# Design review: a minibinder for an archaeal AtuA-like protein

The binder covers a β-sheet face and adjoining loops of an archaeal AtuA-like ferredoxin-fold domain-containing protein. This surface mixes exposed hydrophobic side chains with glycines, asparagines and several basic residues.

Target sequence: MSEIVWIPLSDLAHGRSGDKGDSFNIGLIAHKKKWLEILEVSVTPKLLDEWYGDSVTGLISVWSMPGIGAINCLLRGGLGGGATTSLMLDAQGKIWGQSILRMRVPVNRKLASELGVSLNNQSENQWDMSHII

Starting binder, 73 residues: MKLSIKELIGEENYKEIIKESNEDAKASFLDILKKALEERGINIISISNLEDGIIEISEEDYQNYLKLAKEVQ

A model of the two together, with the target as the first chain:
């Protein structure tokens, strides 16, 4: 039984997004404030860079907002950095806030159990597509 | 009642974001901060820029914030 399990962000948090110019932020608000510890460890700039690939060309930063049990992910050079119309940027920004919730993040199995995180949707790796809705 | 953004996100995080040179990125950060507070049921009366770092909320919402902050480990 692996020490690390992969859990979709939708099981851990709500997603909210906002954008200005070619930068946008994704707020991940933990379902339970004590699950912030999981988000802080698991949602990394490296993982976000891998998830978004060429869609994000600039530096990615992640900030904790411990007073409200949330993190803020800043993605610079979004939407390919190639300057689409402002309407297309706005629409894609809203999609990114929702689509990130499908991203799986690595979580320590023992910690998840201790904090009461459901493991029903876990997988052994980030690529598990065994159930497609 | 006034919430300090510095207290809300922590001193190290606050020092990092105020160094951001892209003003649009800072504005987007504030927008998400507002949305995160609203997700927790806290209505914002006004919010300053990051450098002034102040959020105004009602007394009732301030008491709700104190309860919320106590629940964070």
């Amino acid at each position: 039984m692996s020490e690390i399990v992969w859990i979709p962000l939708s099981d851990l948090a709500h997603g909210r997004s906002g954008d200005k110019g070619d930068s946008f932020n994704i707020g991940l608000i933990a379902h339970k404030k004590k699950w912030l510890e999981i988000l802080e460890v698991s949602v990394t700039p490296k993982l976000l860079d891998e998830w978004y690939g060429d869609s994000v060309t600039g530096l990615i930063s992640v900030w904790s907002m411990p007073g409200i049990g949330a993190i803020n992910c800043l993605l610079r050079g979004g939407l390919g950095g190639g300057a689409t119309t402002s309407l297309m940027l706005d629409a894609q920004g809203k999609i990114w806030g929702q689509s990130i919730l499908r991203m799986r993040v690595p979580v320590n199995r023992k910690l998840a159990s201790e904090l009461g995180v459901s493991l029903n949707n876990q997988s052994e790796n980030q690529w598990d597509m065994s159930h497609i809705i | 009642m006034k919430l300090s953004i510095k207290e809300l996100i922590g001193e190290e995080n606050y020092k990092e974001i105020i160094k951001e040179s892209n003003e649009d990125a800072k504005a987007s950060f504030l927008d998400i901060l507002k949305k995160a507070l609203e997700e927790r049921g806290i209505n914002i009366i006004s919010i300053s820029n990051l450098e002034d770092g102040i959020i105004e909320i009602s007394e009732e919402d301030y008491q709700n914030y104190l309860k919320l902050a106590k629940e964070v480990q």

The binder's third helix lies across the sheet, from target Lys20 past Asn25 and Asn72 to Ile29. Helices 1 and 2 meet target Trp63, Met65 and Gly67, while helix 4 reaches target Lys33 and Ile68. All structures and binding effects here come from computation, not experiment. Each candidate is made from the best design so far, called the parent, and all mutations are in the binder.

## 1. A36Y

Binder Ala36, in helix 3, rests against target Ile29. Replacing it with tyrosine is predicted to be unfavorable. The candidate cannot be placed reliably on the target, so a lack of room for the ring is only a plausible explanation.

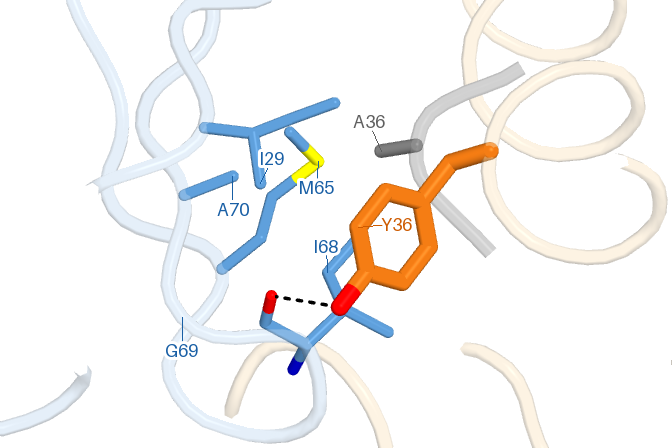
A36Y, with the old side chain gray, the new one orange, and target residues including Ile29 and Ile68 blue. Dashes in these pictures mark polar contacts in a single prediction; some don't hold up in repeat predictions, and the text doesn't count them.

## 2. A36G

This mutation removes the methyl group that binder Ala36 presents to target Ile29. The candidate roughly matches the parent in predicted binding and is not kept. Glycine only grazes target Ile29 and Ile68, suggesting that the methyl contributes little.

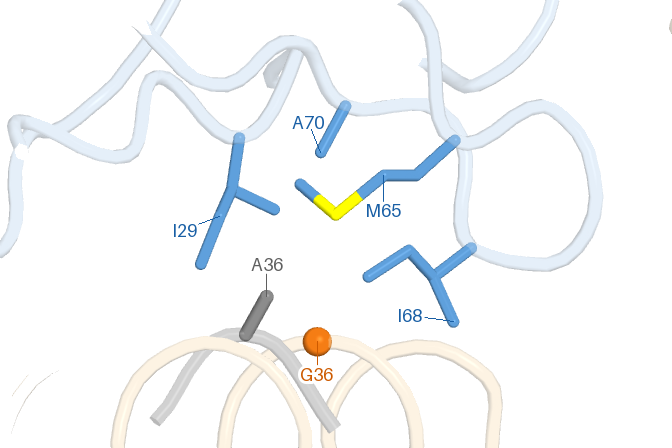
A36G beside target Ile29, Met65, Ile68 and Ala70.

## 3. F29L

Binder Phe29, in helix 3, touches target Trp63 and Asn72. Modelled binding strength with leucine seems level with the parent's, and Phe29 stays. Leucine reaches the same two residues, so an aromatic ring appears dispensable.

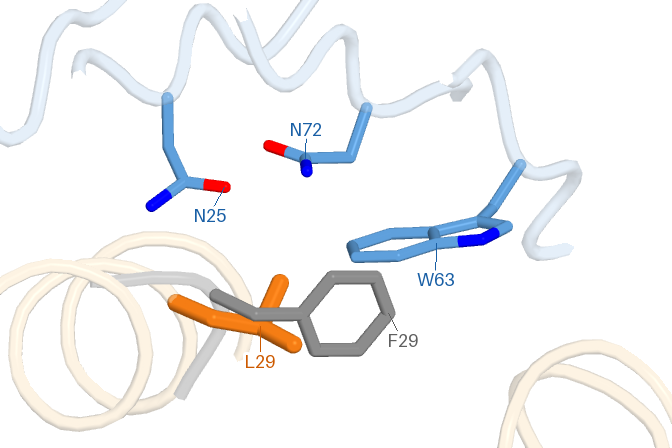
F29L with target Asn25, Trp63 and Asn72.

## 4. I9G and I17D

Binder Ile9, in helix 1, covers target Met65, and binder Ile17, in helix 2, covers target Trp63. This candidate is predicted to bind far more weakly than the parent. No dependable bound structure emerges. Deleting one hydrophobic side chain and charging another could damage the interface or the binder's fold.

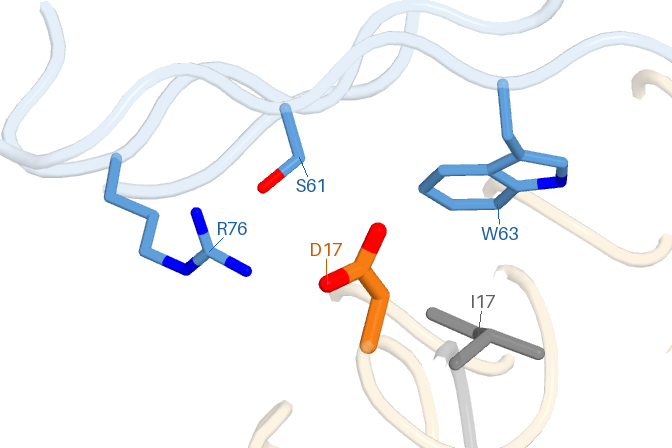
I17D near target Ser61, Trp63 and Arg76.

## 5. I32V and K35Q

In helix 3, Ile32 contacts target Ser17, Asn25 and Asn72, while Lys35 lies against target Arg16 and hydrogen-bonds to the Ser17 backbone. Predicted binding goes up, and both mutations carry forward.

The binder shifts, setting Val32 against target Gly27, Met65 and Asn72. Its Gln35 touches target Arg16 and Ile29 and hydrogen-bonds to the Gly27 backbone, and its Asp31 gains a salt bridge to target Lys20. Valine may fit the sheet more closely, while glutamine removes a positive charge beside an arginine.

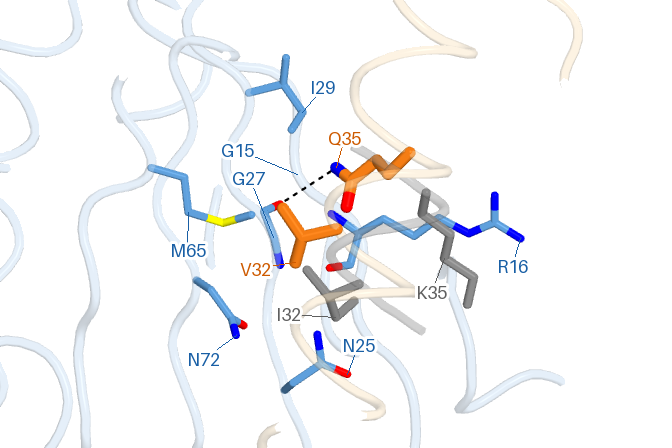
I32V and K35Q with target Arg16, Gly27, Ile29, Met65 and Asn72.

## 6. E39Y

Binder Glu39, late in helix 3, lies against target His14 and Ile29. Tyrosine is computed to be favorable, and this candidate becomes the parent. The ring keeps both contacts and adds a hydrogen bond to target His31, while binder Arg40 gains one to the target's Gly69 backbone. These may outweigh a lost salt bridge between binder Glu38 and target Arg16.

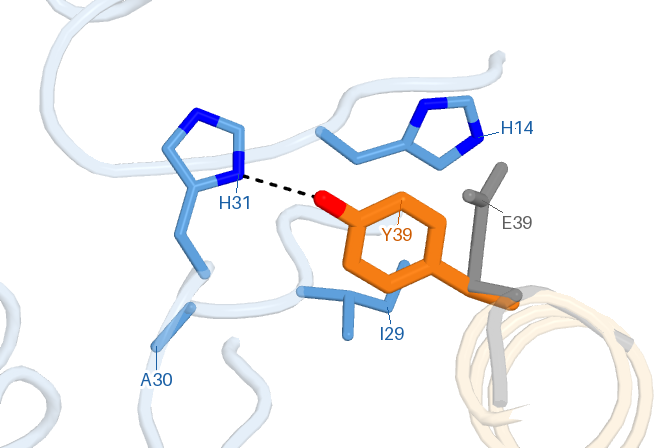
E39Y with target His14, Ile29 and His31.

## 7. V32I

Binder Val32, against target Gly27, Met65 and Asn72, reverts to isoleucine. The candidate is predicted to underperform the parent. Isoleucine keeps the first two contacts but loses the third. This isolates a preference for valine in this background, perhaps because the extra carbon disturbs how the helix sits.

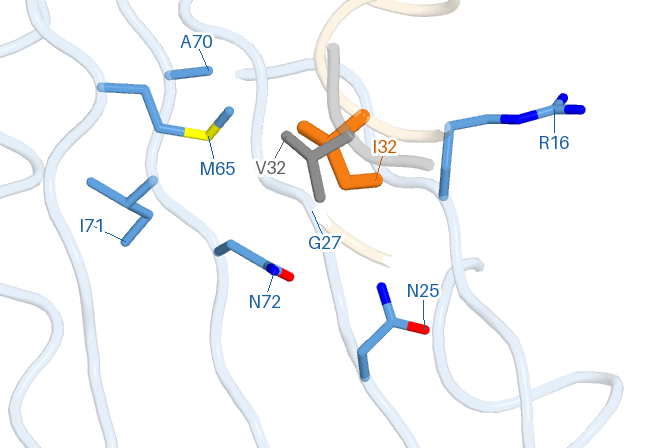
V32I facing target Gly27, Met65 and Asn72.

## 8. N13Y, A25Y and A27Q

Binder Asn13, in helix 2, touches target Trp63 and hydrogen-bonds to the Ser64 backbone. In helix 3, Ala25 skims target Trp63 and Leu74, and Ala27 meets target Lys20. Modelled binding strength seems lower than the parent's.

Tyr13 now hydrogen-bonds to target Asn72 and Tyr25 to target Ser23, while Gln27 scarcely reaches target Lys20. Binder Ser28 loses its bond to target Asn72, and binder Phe29 leaves target Trp63, so the larger residues may displace useful contacts.

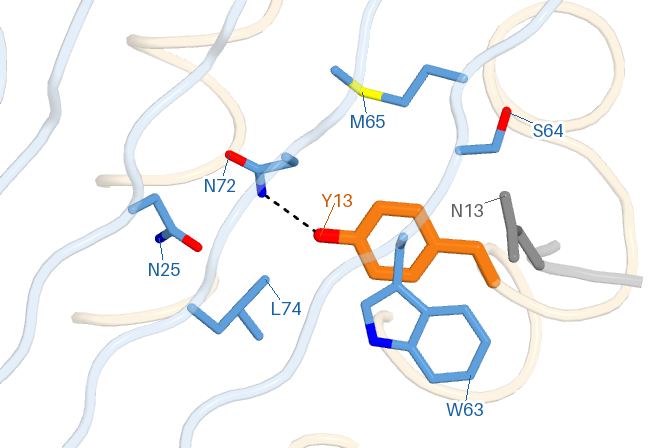
N13Y among target Trp63, Ser64, Met65 and Asn72.

## 9. G10F, D24R and L68D

Binder Gly10, in a loop, has no lasting target contact. Asp24, in helix 3, touches target Lys20 near Asp22, and Leu68, in helix 4, brushes target Lys33. This candidate is expected to bind more weakly than the parent.

Phe10 only grazes target Pro66, Arg24 stays against target Lys20, and Asp68 finds no partner. Arginine beside lysine may simply exchange one repulsion for another, though the contacts do not single out a cause.

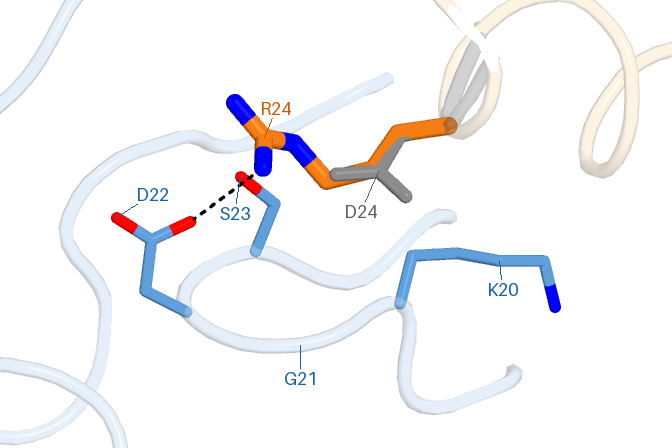
D24R near target Lys20 and Asp22.

## 10. L8W and V32W

Binder Leu8, in helix 1, touches target Ile68 and shares a backbone hydrogen bond with target Gly67. Binder Val32 faces the sheet at target Gly27. With both tryptophans, predicted binding goes down sharply.

Trp8 still meets target Ile68 but loses the backbone bond. Trp32 touches more of the sheet, yet the binder shifts and loses its salt bridge to target Lys20. The bulky ring probably pushes helix 3 out of position.

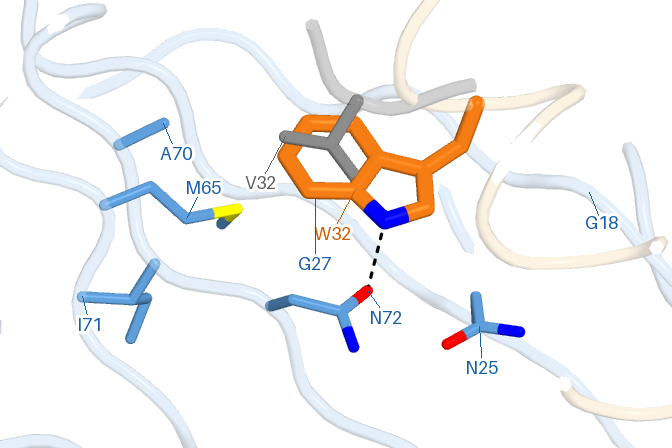
V32W with target Asn25, Gly27, Met65 and Asn72.

## 11. G10D, F29M and Y39N

Binder Gly10 has no stable partner, Phe29 covers target Trp63 and Met65, and Tyr39 engages target His14, Ile29 and His31. The combination is predicted to be strongly unfavorable.

Asp10 adds a backbone bond to target Ser64, and Met29 retains phenylalanine's partners. Asn39, however, hardly reaches target His14 and Ile29 and loses His31. That shortening is a likely cause, although it is not tested alone.

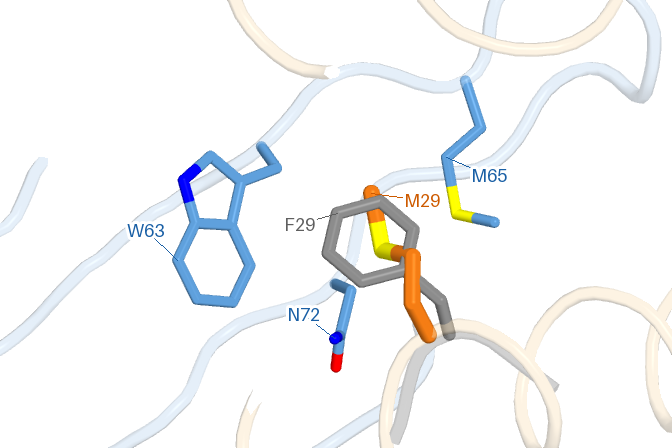
F29M against target Trp63, Met65 and Asn72.

## 12. E7K, E16I and F29N

Binder Glu7 (helix 1) and Glu16 (helix 2) lightly touch target Gly67 and Trp63, respectively, while Phe29 rests on target Trp63 and Met65. The candidate underperforms the parent in the prediction.

Neither Lys7 nor Ile16 holds a contact. Asn29 keeps its neighbors and hydrogen-bonds to target Asn72, but helix 1 loses contacts with target Met65, Gly67 and Ile68. The new bond apparently cannot repay those losses.

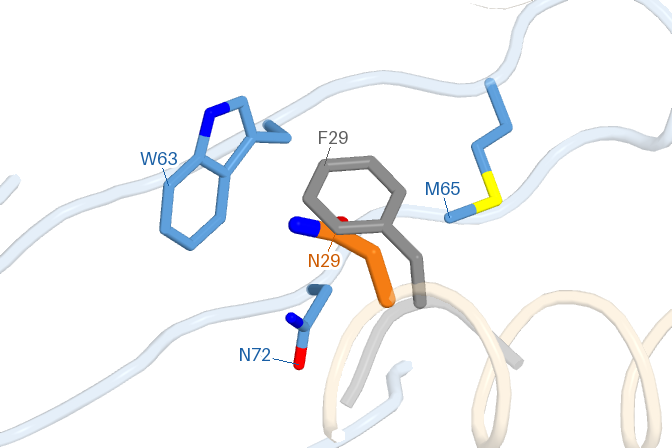
F29N with target Trp63, Met65 and Asn72.

## 13. A36Y and Q73W

Binder Ala36 now touches target Ile29 and Ile68, and the binder's terminal Gln73 has no consistent contact. Modelled binding strength seems far lower than the parent's.

Tyr36 hydrogen-bonds to the target's Ile68 backbone, and Trp73 meets target Ala30, Lys32 and Lys33. The binder moves, however, breaking its Ser28 bond to target Asn72 and its Asp31 bridge to target Lys20. Together with candidate 1, this suggests crowding at position 36.

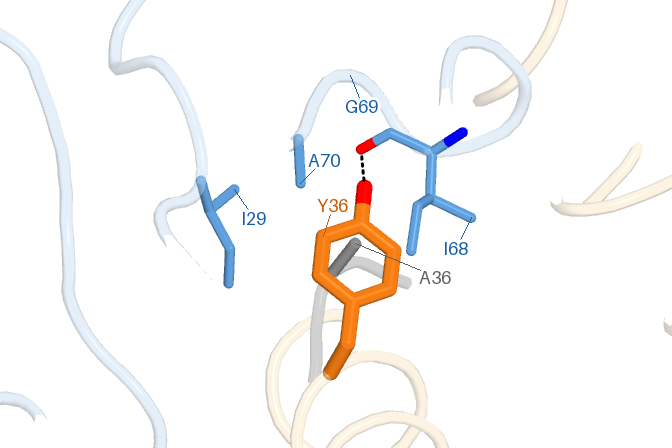
A36Y beside target Ile29, Ile68, Gly69 and Ala70.

## 14. F29K

Lysine replaces binder Phe29 over target Trp63 and Met65. This candidate is predicted to bind far more weakly than the parent. Lys29 retains only the methionine contact, and helix 1 again loses its hold. Since leucine was tolerated earlier, the likely problem is a charge in a hydrophobic patch.

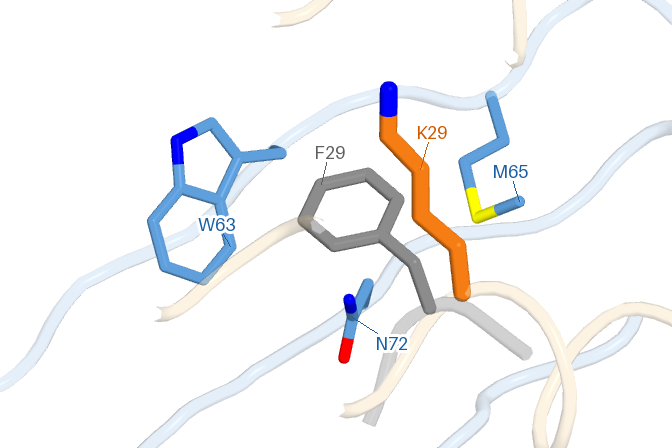
F29K near target Trp63, Met65 and Asn72.

## 15. S28Q and L33W

In helix 3, Ser28 touches target Asn25 and hydrogen-bonds to Asn72, while Leu33 covers target Met65 and Ile68. Computed binding goes down steeply.

Gln28 bonds instead to the backbone of target Lys20 and Ser23. Trp33 bonds to target Asn72 but leaves Ile68, and binder Asp31 loses its salt bridge. The added bulk may be too much for this close-fitting face.

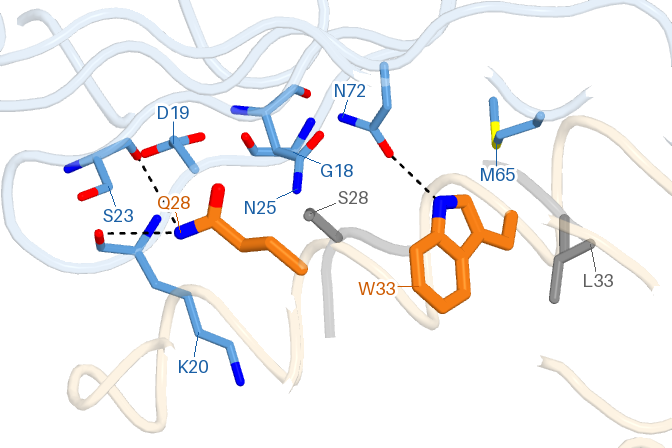
S28Q and L33W with target Lys20, Ser23, Asn25, Met65 and Asn72.

## 16. L8I, I9L and Y39E

Binder Leu8 meets target Gly67 and Ile68, Ile9 covers target Met65, and Tyr39 engages target His14, Ile29 and His31. The set is predicted to be favorable and is kept.

Ile8 and Leu9 preserve their predecessors' contacts. Glu39 gives up target His31 but hydrogen-bonds to His14 and forms a salt bridge with Arg16. The binder shifts, bringing its Glu16 and Glu20 against target Trp63. Because tyrosine beat glutamate in candidate 6, the preference at position 39 may depend on how the binder sits, or the helix 1 mutations may supply the gain.

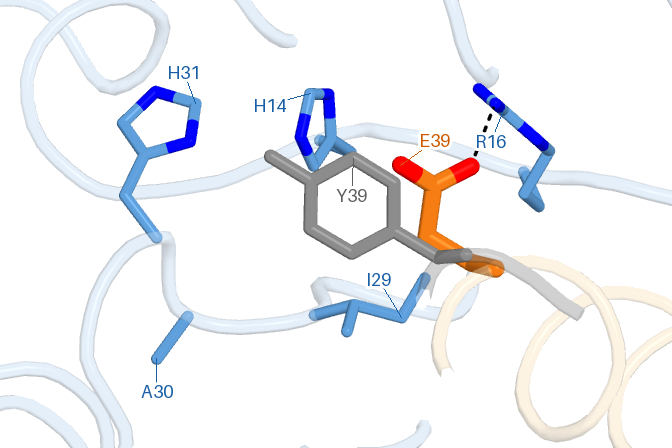
Y39E with target His14, Arg16, Ile29 and His31.

## What this target wants

Candidate 16 is the best design overall, with a confidently modelled interface and far better predicted binding than the start. Its net mutations are L8I, I9L, I32V and K35Q.

Final sequence: MKLSIKEILGEENYKEIIKESNEDAKASFLDVLKQALEERGINIISISNLEDGIIEISEEDYQNYLKLAKEVQ

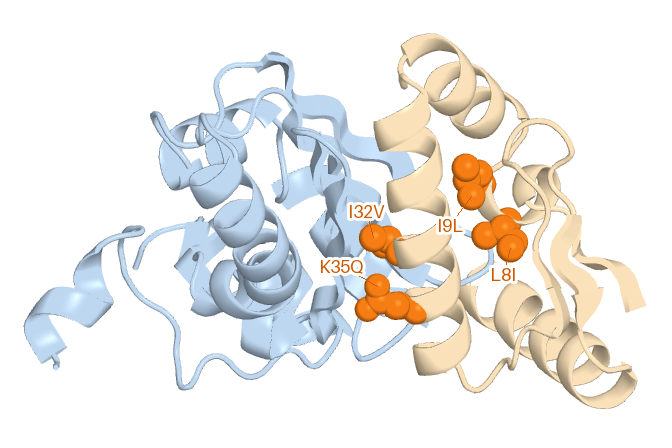
The final complex, with the target pale blue, the binder pale orange and side chains that differ from the start as orange spheres.

The predictions favor compact side chains where binder helix 3 faces the sheet: serine at 28, valine at 32, and alanine or glycine at 36. Position 29 suits phenylalanine or leucine. Position 39 suits tyrosine or glutamate, depending on context, both long enough to reach target His14 and Ile29. Glutamine at 35 accompanies a gain but is never tested alone.

Around that helix, the favored design keeps aliphatic residues at 8, 9 and 17 against target Ile68, Met65 and Trp63, respectively. Binder Asn13 and the unvaried Arg40 hydrogen-bond to the target's backbone.

The predictions disfavor lysine at 29 and tyrosine at 36, along with combinations that enlarge 28, 32 or 33, shorten 39, or strip the hydrophobic side chains from 9 and 17. On this surface, new contacts from bulky residues often come at the expense of existing ones.